The target is an NAD(P)-binding domain-containing protein from Rozella allomycis, possibly a single domain of it. The site spans a helix, a nearby strand and the adjoining loops, and mixes hydrophobic with charged side chains.

Target sequence: MKTNGLIVNISSLSGIYPFKGAPVYSASKAGIVSFTRALGDYAKKNGIRIACLCPSFAETKLLKGVDKRLYEKYLIPISYVIKALEIALDDRSINGVCLRITPEFKIDVYPKSKL

The binder is a 125-residue nanobody (VHH), starting from: QVQLVESGGGLVQAGGSLRLSCAASGRTSSRDARGWFRQAPGKEREFVAAINLRSGSTYYADSVKGRFTISRDNAKNTVYLQMNSLKPEDTAVYYCAAYYTLDDEPPYDYFLVYWGQGTQVTVSS

This is the structural model for those sequences.
Amino acid sequence: MKTNGLIVNISSLSGIYPFKGAPVYSASKAGIVSFTRALGDYAKKNGIRIACLCPSFAETKLLKGVDKRLYEKYLIPISYVIKALEIALDDRSINGVCLRITPEFKIDVYPKSKL
Amino acid sequence: QVQLVESGGGLVQAGGSLRLSCAASGRTSSRDARGWFRQAPGKEREFVAAINLRSGSTYYADSVKGRFTISRDNAKNTVYLQMNSLKPEDTAVYYCAAYYTLDDEPPYDYFLVYWGQGTQVTVSS
Repeated sequence: MKTNGLIVNISSLSGIYPFKGAPVYSASKAGIVSFTRALGDYAKKNGIRIACLCPSFAETKLLKGVDKRLYEKYLIPISYVIKALEIALDDRSINGVCLRITPEFKIDVYPKSKL
Repeated sequence: QVQLVESGGGLVQAGGSLRLSCAASGRTSSRDARGWFRQAPGKEREFVAAINLRSGSTYYADSVKGRFTISRDNAKNTVYLQMNSLKPEDTAVYYCAAYYTLDDEPPYDYFLVYWGQGTQVTVSS
């Protein structure tokens, strides 16, 4: 990518707030969050942006066999995830941060200290 | 990154008109909605009007329908609120907002909001 490129990593809300039902999954997703946040300045210096999507639970095969009561209040439609991607593409201030995607906050920036 | 500057507030007699302006500046922020909210003393901030910048669709609170019109000038990155037939109940601080929404209709659900500083509108008897 010559200029205006964007790398979008796919993590999870569990990478910020670990889920007790999936500790290894949460740890791996935390790695993606930290990687994205650490690379923001380097990406900017190289004429690109890097961001991370941290969805809560979307309906996927990953939830097969998981007790529904553990996740149902965190379910989001896939359209929220698509909207978050659109925001990352369009909003050039999104770099070195995550977009949290939850029913309560819809889509917001993590960490908030950049505001 | 987005900075919002309101203007056009002031004192006006009941039945009169005012036009508020909201100019946006900053990097390539692409907030998909611009709107007006207001807050009277002792009350919660309430929605007044919004325009979806992608579709051009407009939305109004029931209390202002037929009296207020939201419009935009894309060349100036500015949104206007034309307020006609003003009533004392319209007295409030009016805030411009730039935000994202998940739906065009209704656009009352909003997030990642940038607020202006607010402009006072006072409607006298």

Residues are numbered sequentially along each chain, not by an antibody scheme. All structures and effects on binding described here come from computation, not experiment. Each design makes substitutions in the best binder so far, called the template.

At the start, CDR1 of the binder forms salt bridges, from Arg31 to target Asp91 and from Asp32 to target Lys83. In CDR3, Tyr100, Phe111 and Leu112 surround target Ile87, while Leu102 and Asp109 reach target Lys106.

The Leu102→Val variant's predicted grip on the target is looser than before. The leucine lies against target Tyr80, Lys83 and Lys106, and with valine the model cannot place the binder reliably. The shorter side chain may reach these residues less well from this loop conformation. The starting design remains the template.

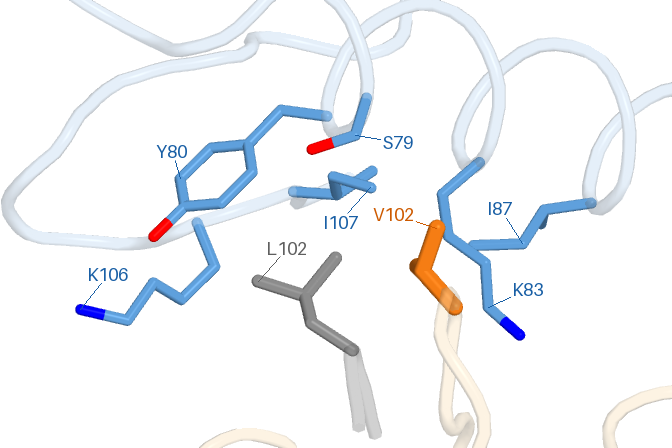
Leu102→Val overlaid on the template's pose near target Tyr80, Lys83 and Lys106, with the old side chain gray, the new one orange and target residues blue. Throughout, dashed lines are the polar contacts of just the one model drawn; a bond that most other predictions lack is treated as absent in the text.

Against the template, the Asp109→Gln variant wins on predicted affinity. The neutral glutamine rests against target Lys106 where the aspartate formed a salt bridge. Binder Glu105 gains contact with that lysine and a hydrogen bond to target Tyr80, while binder Tyr100 loses its hydrogen bond to target Asp91. An exposed salt bridge is often worth little, and the rearranged contacts may more than repay it. This design becomes the template.

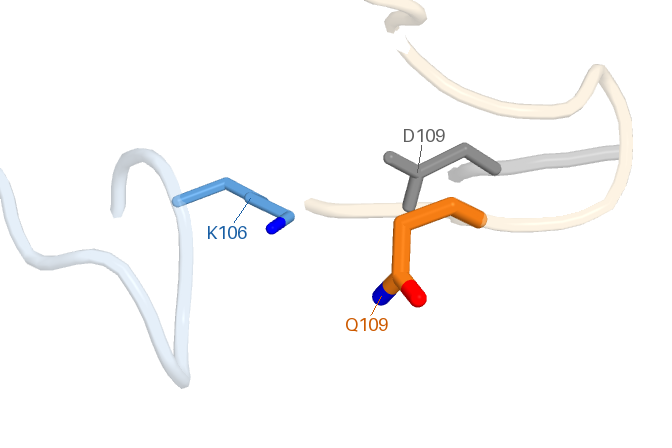
Asp109→Gln beside target Lys106.

The Gln109→Asp/Phe111→Tyr variant is expected to lose much of its affinity for the target, and its docking is uncertain. Besides undoing the previous gain, it adds a hydroxyl to a ring that sits against target Ile87, Lys106 and Ile107. That largely nonpolar setting may suit a hydroxyl poorly. Neither substitution is kept.

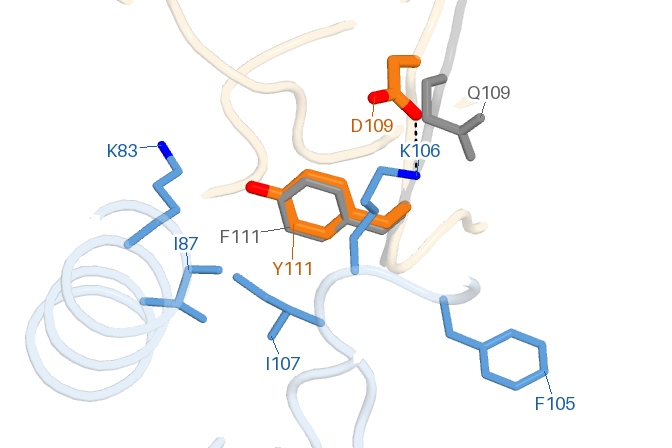
Gln109→Asp/Phe111→Tyr with target Ile87, Lys106 and Ile107.

Leu112→Phe greatly weakens predicted binding. In the template, this CDR3 leucine fits against target Ile87, Ile107 and Asp108, whereas the variant has no well-defined position on the target. Phenylalanine is also hydrophobic, so the likely difficulty is the size and flat shape of its ring.

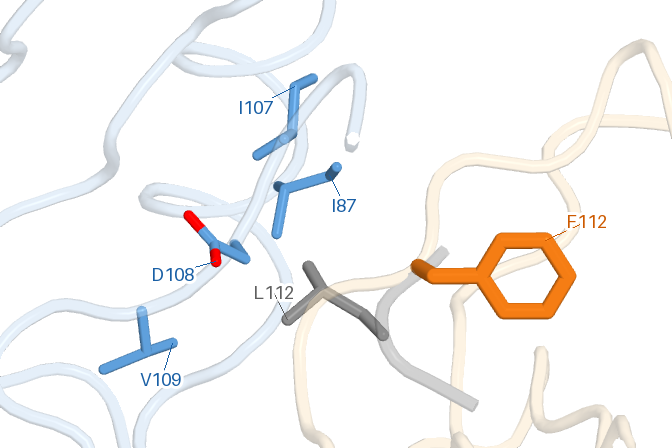
Leu112→Phe with target Ile87, Ile107, Asp108 and Val109.

For Asp104→Val/Leu112→Gly, the model expects binding to fall sharply, and no dependable complex emerges. Binder Asp104 only grazes target Pro77, Ser79 and Tyr80. Glycine at 112 removes a whole side chain from the hydrophobic patch and loosens the backbone, making it the likelier cause, though the two are not separated.

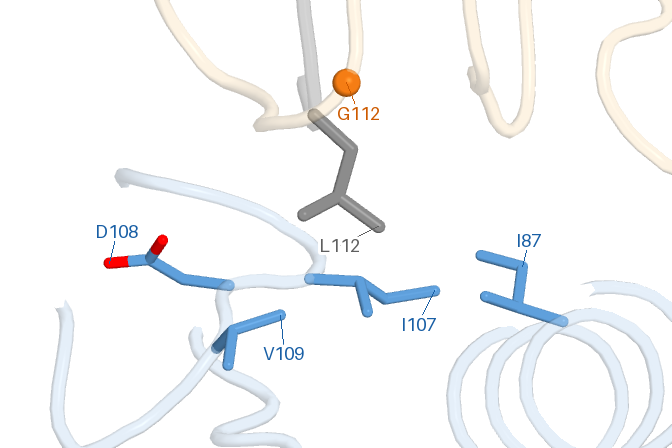
Leu112→Gly with target Ile87, Ile107, Asp108 and Val109.

Carrying Tyr100→Ile/Thr101→Gln/Gln109→Asp/Phe111→Trp, the binder is predicted to underperform the template by far. Both aromatic residues touching target Ile87 change shape, Thr101 at the fringe of target Lys83 grows longer, and the charge returns at 109. Without a trustworthy structure, the loss cannot be assigned to any one substitution.

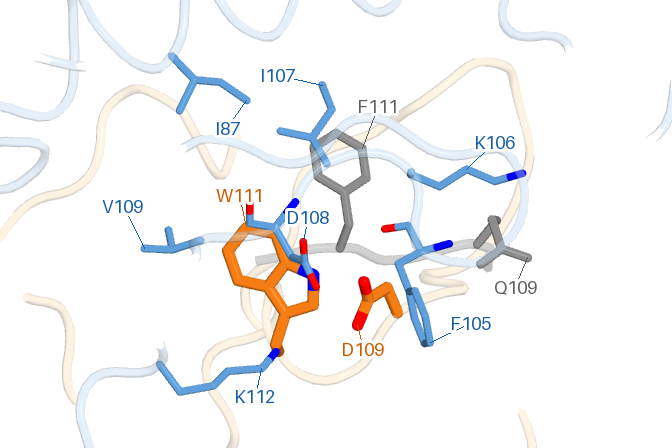
Gln109→Asp/Phe111→Trp overlaid on the template's pose near target Ile87, Lys106 and Ile107.

The Asp103→Tyr/Gln109→Asp variant's modelled grip is much looser than the template's, and its placement is unresolved. Giving up the glutamine beside target Lys106 probably accounts for part of this. Binder Asp103 has no consistent contact with the target in the template, so the contacts do not explain any further cost.

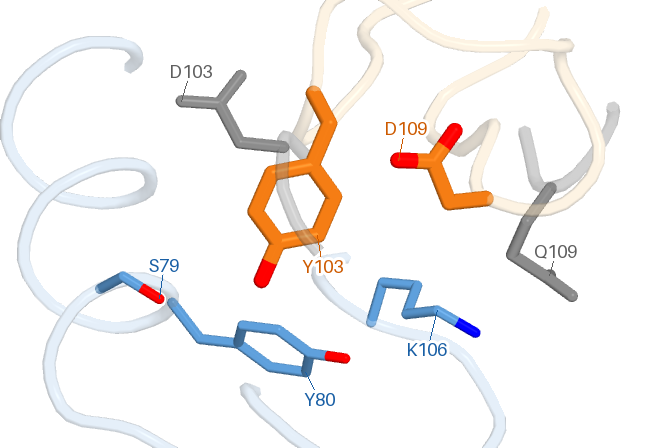
Asp103→Tyr/Gln109→Asp with target Ser79, Tyr80 and Lys106.

Against the template, Ser30→Val/Asp32→Gly/Leu102→Gln/Asp104→Glu loses heavily on predicted affinity. Glycine cannot keep the salt bridge from Asp32 to target Lys83, and glutamine puts a polar group where Leu102 meets target Tyr80 and the neighboring lysines. Binder Ser30 and Asp104 are only peripheral. The model finds no settled arrangement, and the individual effects are unknown.

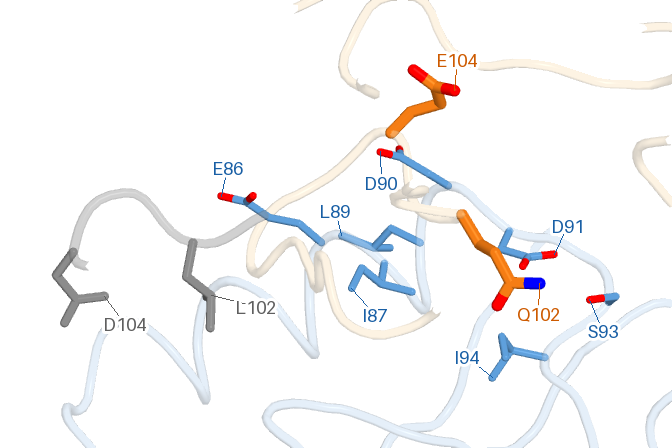
Leu102→Gln/Asp104→Glu overlaid on the template's pose, with target Glu86, Ile87, Asp90 and Asp91 drawn.

The Arg31→Ile/Asp32→Thr/Tyr99→Phe/Leu102→Gly variant is expected to lose a great deal of affinity, with no credible docking. It removes the CDR1 charges that pair with target Asp91 and Lys83, along with the side chain lying against target Tyr80. Any of these could matter, whereas binder Tyr99 makes no regular contact.

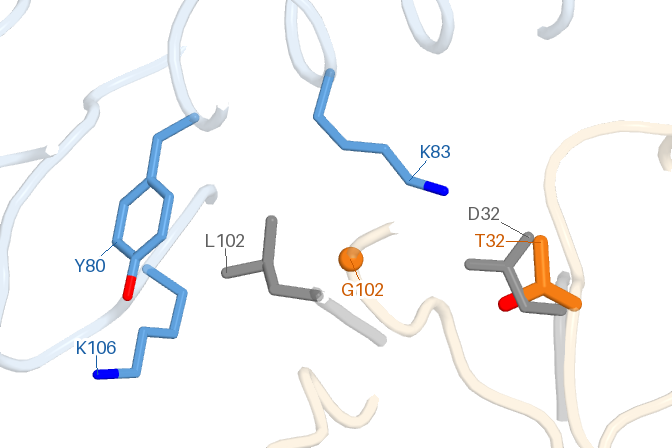
Asp32→Thr/Leu102→Gly overlaid on the template's pose near target Tyr80, Lys83 and Lys106.

Tyr100→Glu strongly weakens binding in the model and leaves the binder's position in doubt. The tyrosine ring covers target Ile87, close to target Asp90 and Asp91. Glutamate probably both uncovers that hydrophobic surface and brings a negative charge toward an acidic patch.

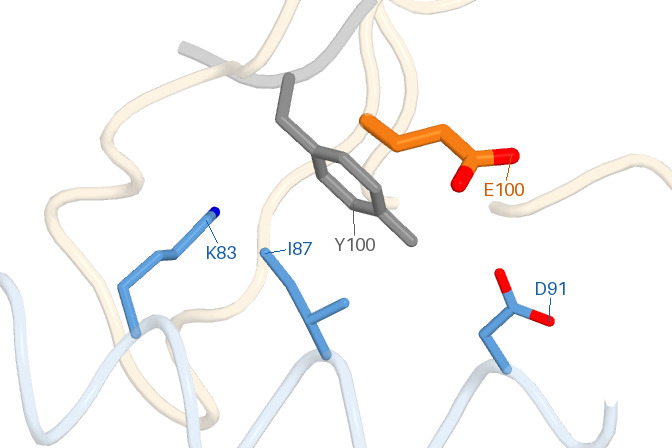
Tyr100→Glu overlaid on the template's pose near target Lys83, Ile87 and Asp91.

For Leu102→Gly/Tyr110→Phe, predicted binding falls steeply and the complex is poorly defined. Binder Tyr110 does not regularly touch the target and loses only a hydroxyl. Suspicion therefore rests on glycine at 102, which offers no side chain to target Tyr80, Lys83 and Lys106.

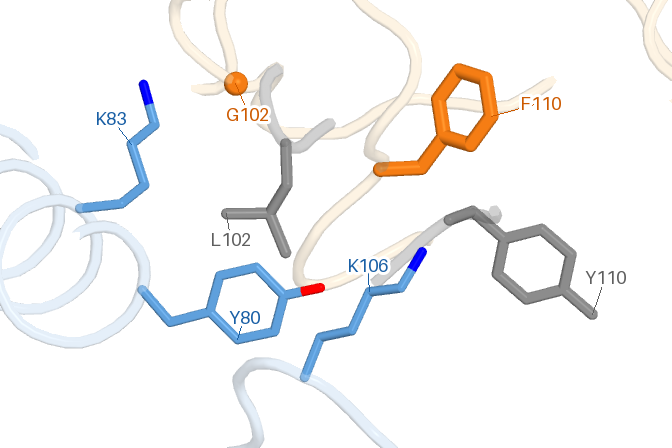
Leu102→Gly/Tyr110→Phe with target Tyr80, Lys83 and Lys106.

With Arg31→Lys, the binder underperforms the template in predicted binding. The arginine forms a salt bridge with target Asp91, and although lysine keeps the charge, the model no longer settles on a binding mode. The longer reach and broader hydrogen bonding of arginine's guanidinium group may be what counts.

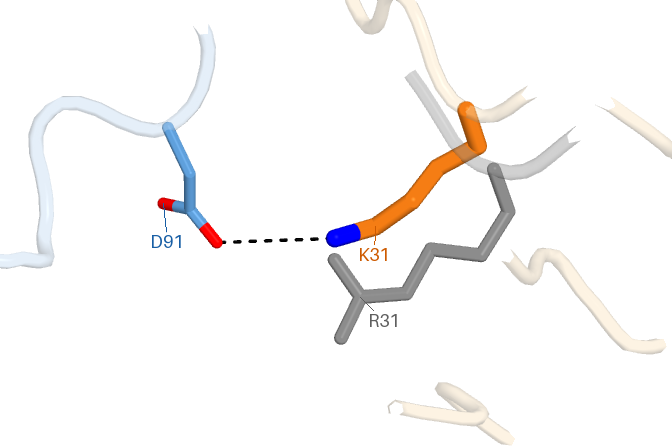
Arg31→Lys beside target Asp91.

The Leu112→Asn variant's computed grip is far looser than the template's, again without a reliable structure. Asparagine is close to leucine in size but presents a polar amide to target Ile87 and Ile107. Together with the phenylalanine result, this suggests that the position needs both nonpolar character and a suitable shape.

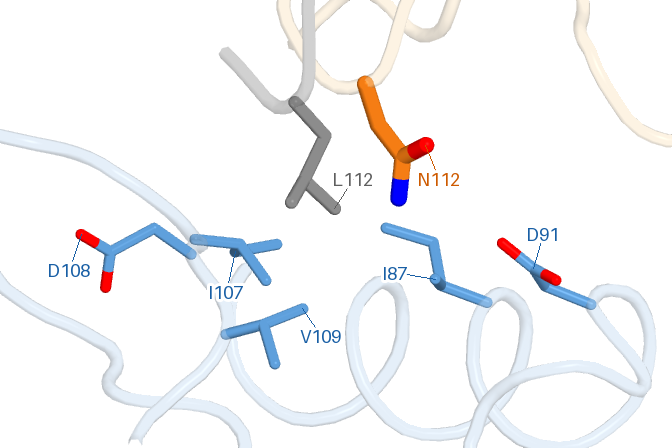
Leu112→Asn with target Ile87, Ile107 and Asp108.

Against the template, Tyr110→Pro/Phe111→Ile wins on predicted affinity. The isoleucine keeps contact with target Lys106 and Ile107 but leaves target Ile87, and the proline, like the tyrosine, has no lasting contact. The binder repositions, so that its Ser30 and Tyr100 hydrogen-bond to target Asp90, with Tyr100 also leaning on that residue. Binder Asp32 loses its salt bridge, and binder Glu105 leaves target Lys106. A stiffer loop and a smaller side chain may permit this new seating, but neither is tested alone. Both substitutions enter the template.

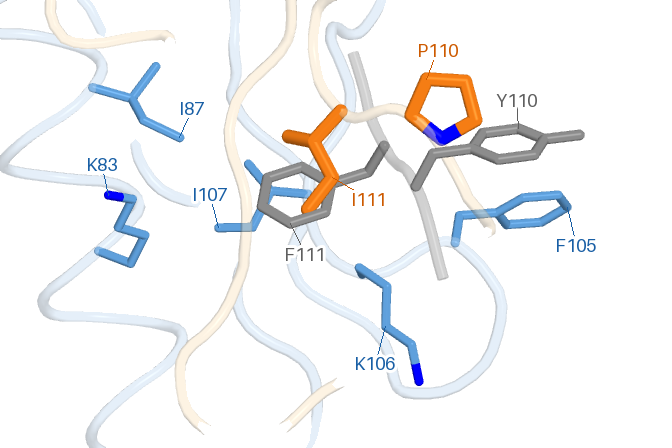
Tyr110→Pro/Phe111→Ile with target Ile87, Lys106 and Ile107.

The Ser29→Ala/Thr101→Tyr/Leu102→Val/Pro107→Ala variant is expected to gain affinity for the target. Valine holds the leucine's contacts with target Tyr80, Lys83 and Lys106, the new tyrosine only brushes target Lys83, and neither alanine engages the target.

The main differences lie elsewhere. Binder Asp32 recovers its salt bridge to target Lys83, and binder Asp103 settles against target Tyr80, taking over the hydrogen bonding from binder Glu105. Binder Ser30 loses its bond to target Asp90, and binder Leu112 moves off target Ile87. Valine at 102 is unfavorable in the starting design, so its effect seems to depend on the surrounding loop. All four substitutions pass into the template, with none individually credited.

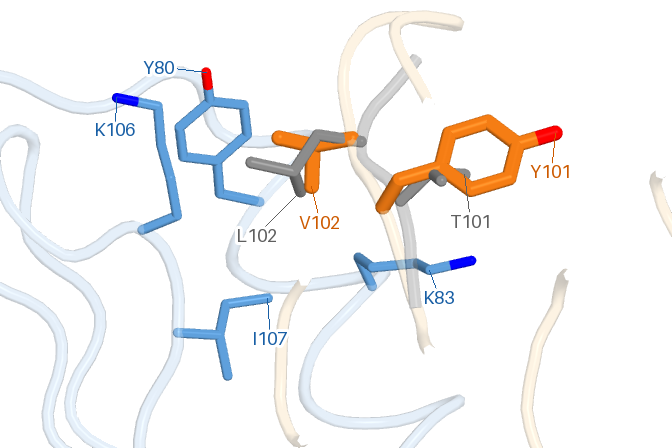
Thr101→Tyr/Leu102→Val with target Tyr80, Lys83 and Lys106.

Arg31→Tyr/Leu112→Trp greatly weakens predicted binding. The tryptophan spreads over target Ile87, Ile94, Leu99, Ile107, Asp108 and Val109, where the leucine now touches only Val109. However, the tyrosine loses the arginine's salt bridge to target Asp91 and its backbone hydrogen bond to target Asp90.

The binder moves, bringing its Asp32 near the like charge of target Glu86. Binder Val102 leaves target Lys106, and binder Asp103 leaves target Tyr80. Hydrogen bonds gained by binder Tyr101 and Glu105 apparently do not compensate. A larger contact at one position can thus accompany a poorer interface, and the template stands.

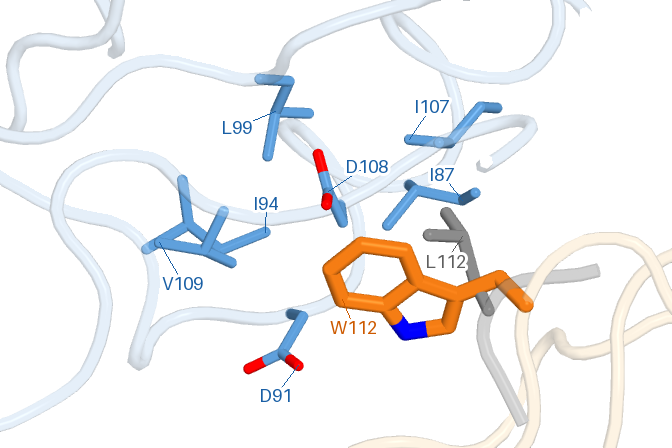
Leu112→Trp, with the old binder overlaid on the new pose, near target Ile87, Ile94, Leu99, Ile107 and Val109.

For Tyr100→Met/Tyr108→Asp, the model expects binding to drop sharply and gives no convincing complex. Binder Tyr100 lies along target Lys83, Ile87 and Asp90 and hydrogen-bonds to Asp90, a role that methionine, lacking both ring and hydroxyl, is unlikely to fill. Binder Tyr108 only skims target Lys106, though a new charge there could also contribute. Neither substitution is kept.

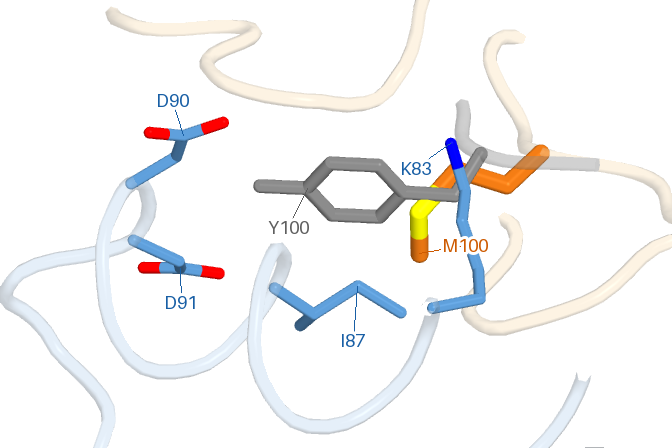
Tyr100→Met with target Lys83, Ile87, Asp90 and Asp91.

The best design overall carries Ser29→Ala/Thr101→Tyr/Leu102→Val/Pro107→Ala/Asp109→Gln/Tyr110→Pro/Phe111→Ile. It is predicted to bind far better than the starting nanobody, and its interface is modelled with confidence.

Its sequence is: QVQLVESGGGLVQAGGSLRLSCAASGRTASRDARGWFRQAPGKEREFVAAINLRSGSTYYADSVKGRFTISRDNAKNTVYLQMNSLKPEDTAVYYCAAYYYVDDEPAYQPILVYWGQGTQVTVSS

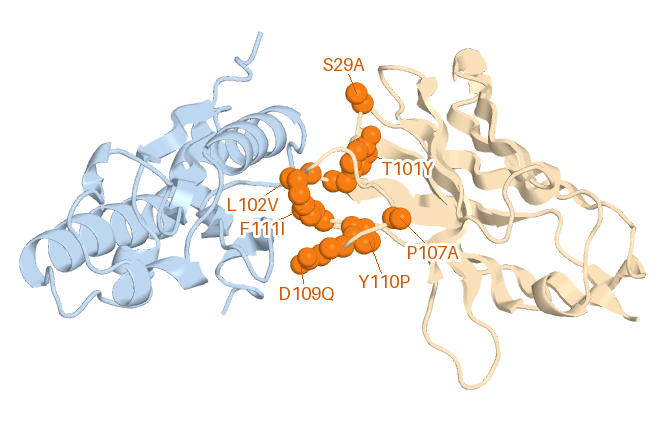
The whole final complex, with the target pale blue, the binder pale orange and the side chains that differ from the start as orange spheres.

For this target, the predictions favor a mostly nonpolar CDR3 surface with polar anchors alongside it. On the helix side, the binder is best served by arginine at 31 for target Asp90 and Asp91, and by tyrosine at 100 to cover target Ile87 and hydrogen-bond to Asp90. Aspartates at 32 and 103 meet target Lys83 and Tyr80, although neither is tested alone. Position 102 suits an aliphatic side chain against target Tyr80, Lys83 and Lys106, with leucine or valine depending on the loop.

On the strand side, the predictions favor neutral glutamine at 109, which in the best design hydrogen-bonds to the backbone of target Glu104 and rests on target Phe105. They also favor isoleucine at 111, introduced with proline at 110, against target Lys106 and Ile107, and leucine at 112 beside target Val109.

The clearest things to avoid are a negative charge at binder position 100 or 109, lysine in place of Arg31, and an aromatic or polar replacement for Leu112. Glycine at 102 or 112 and larger aromatics at 111 also fare poorly, though they are seen only in combination with other substitutions.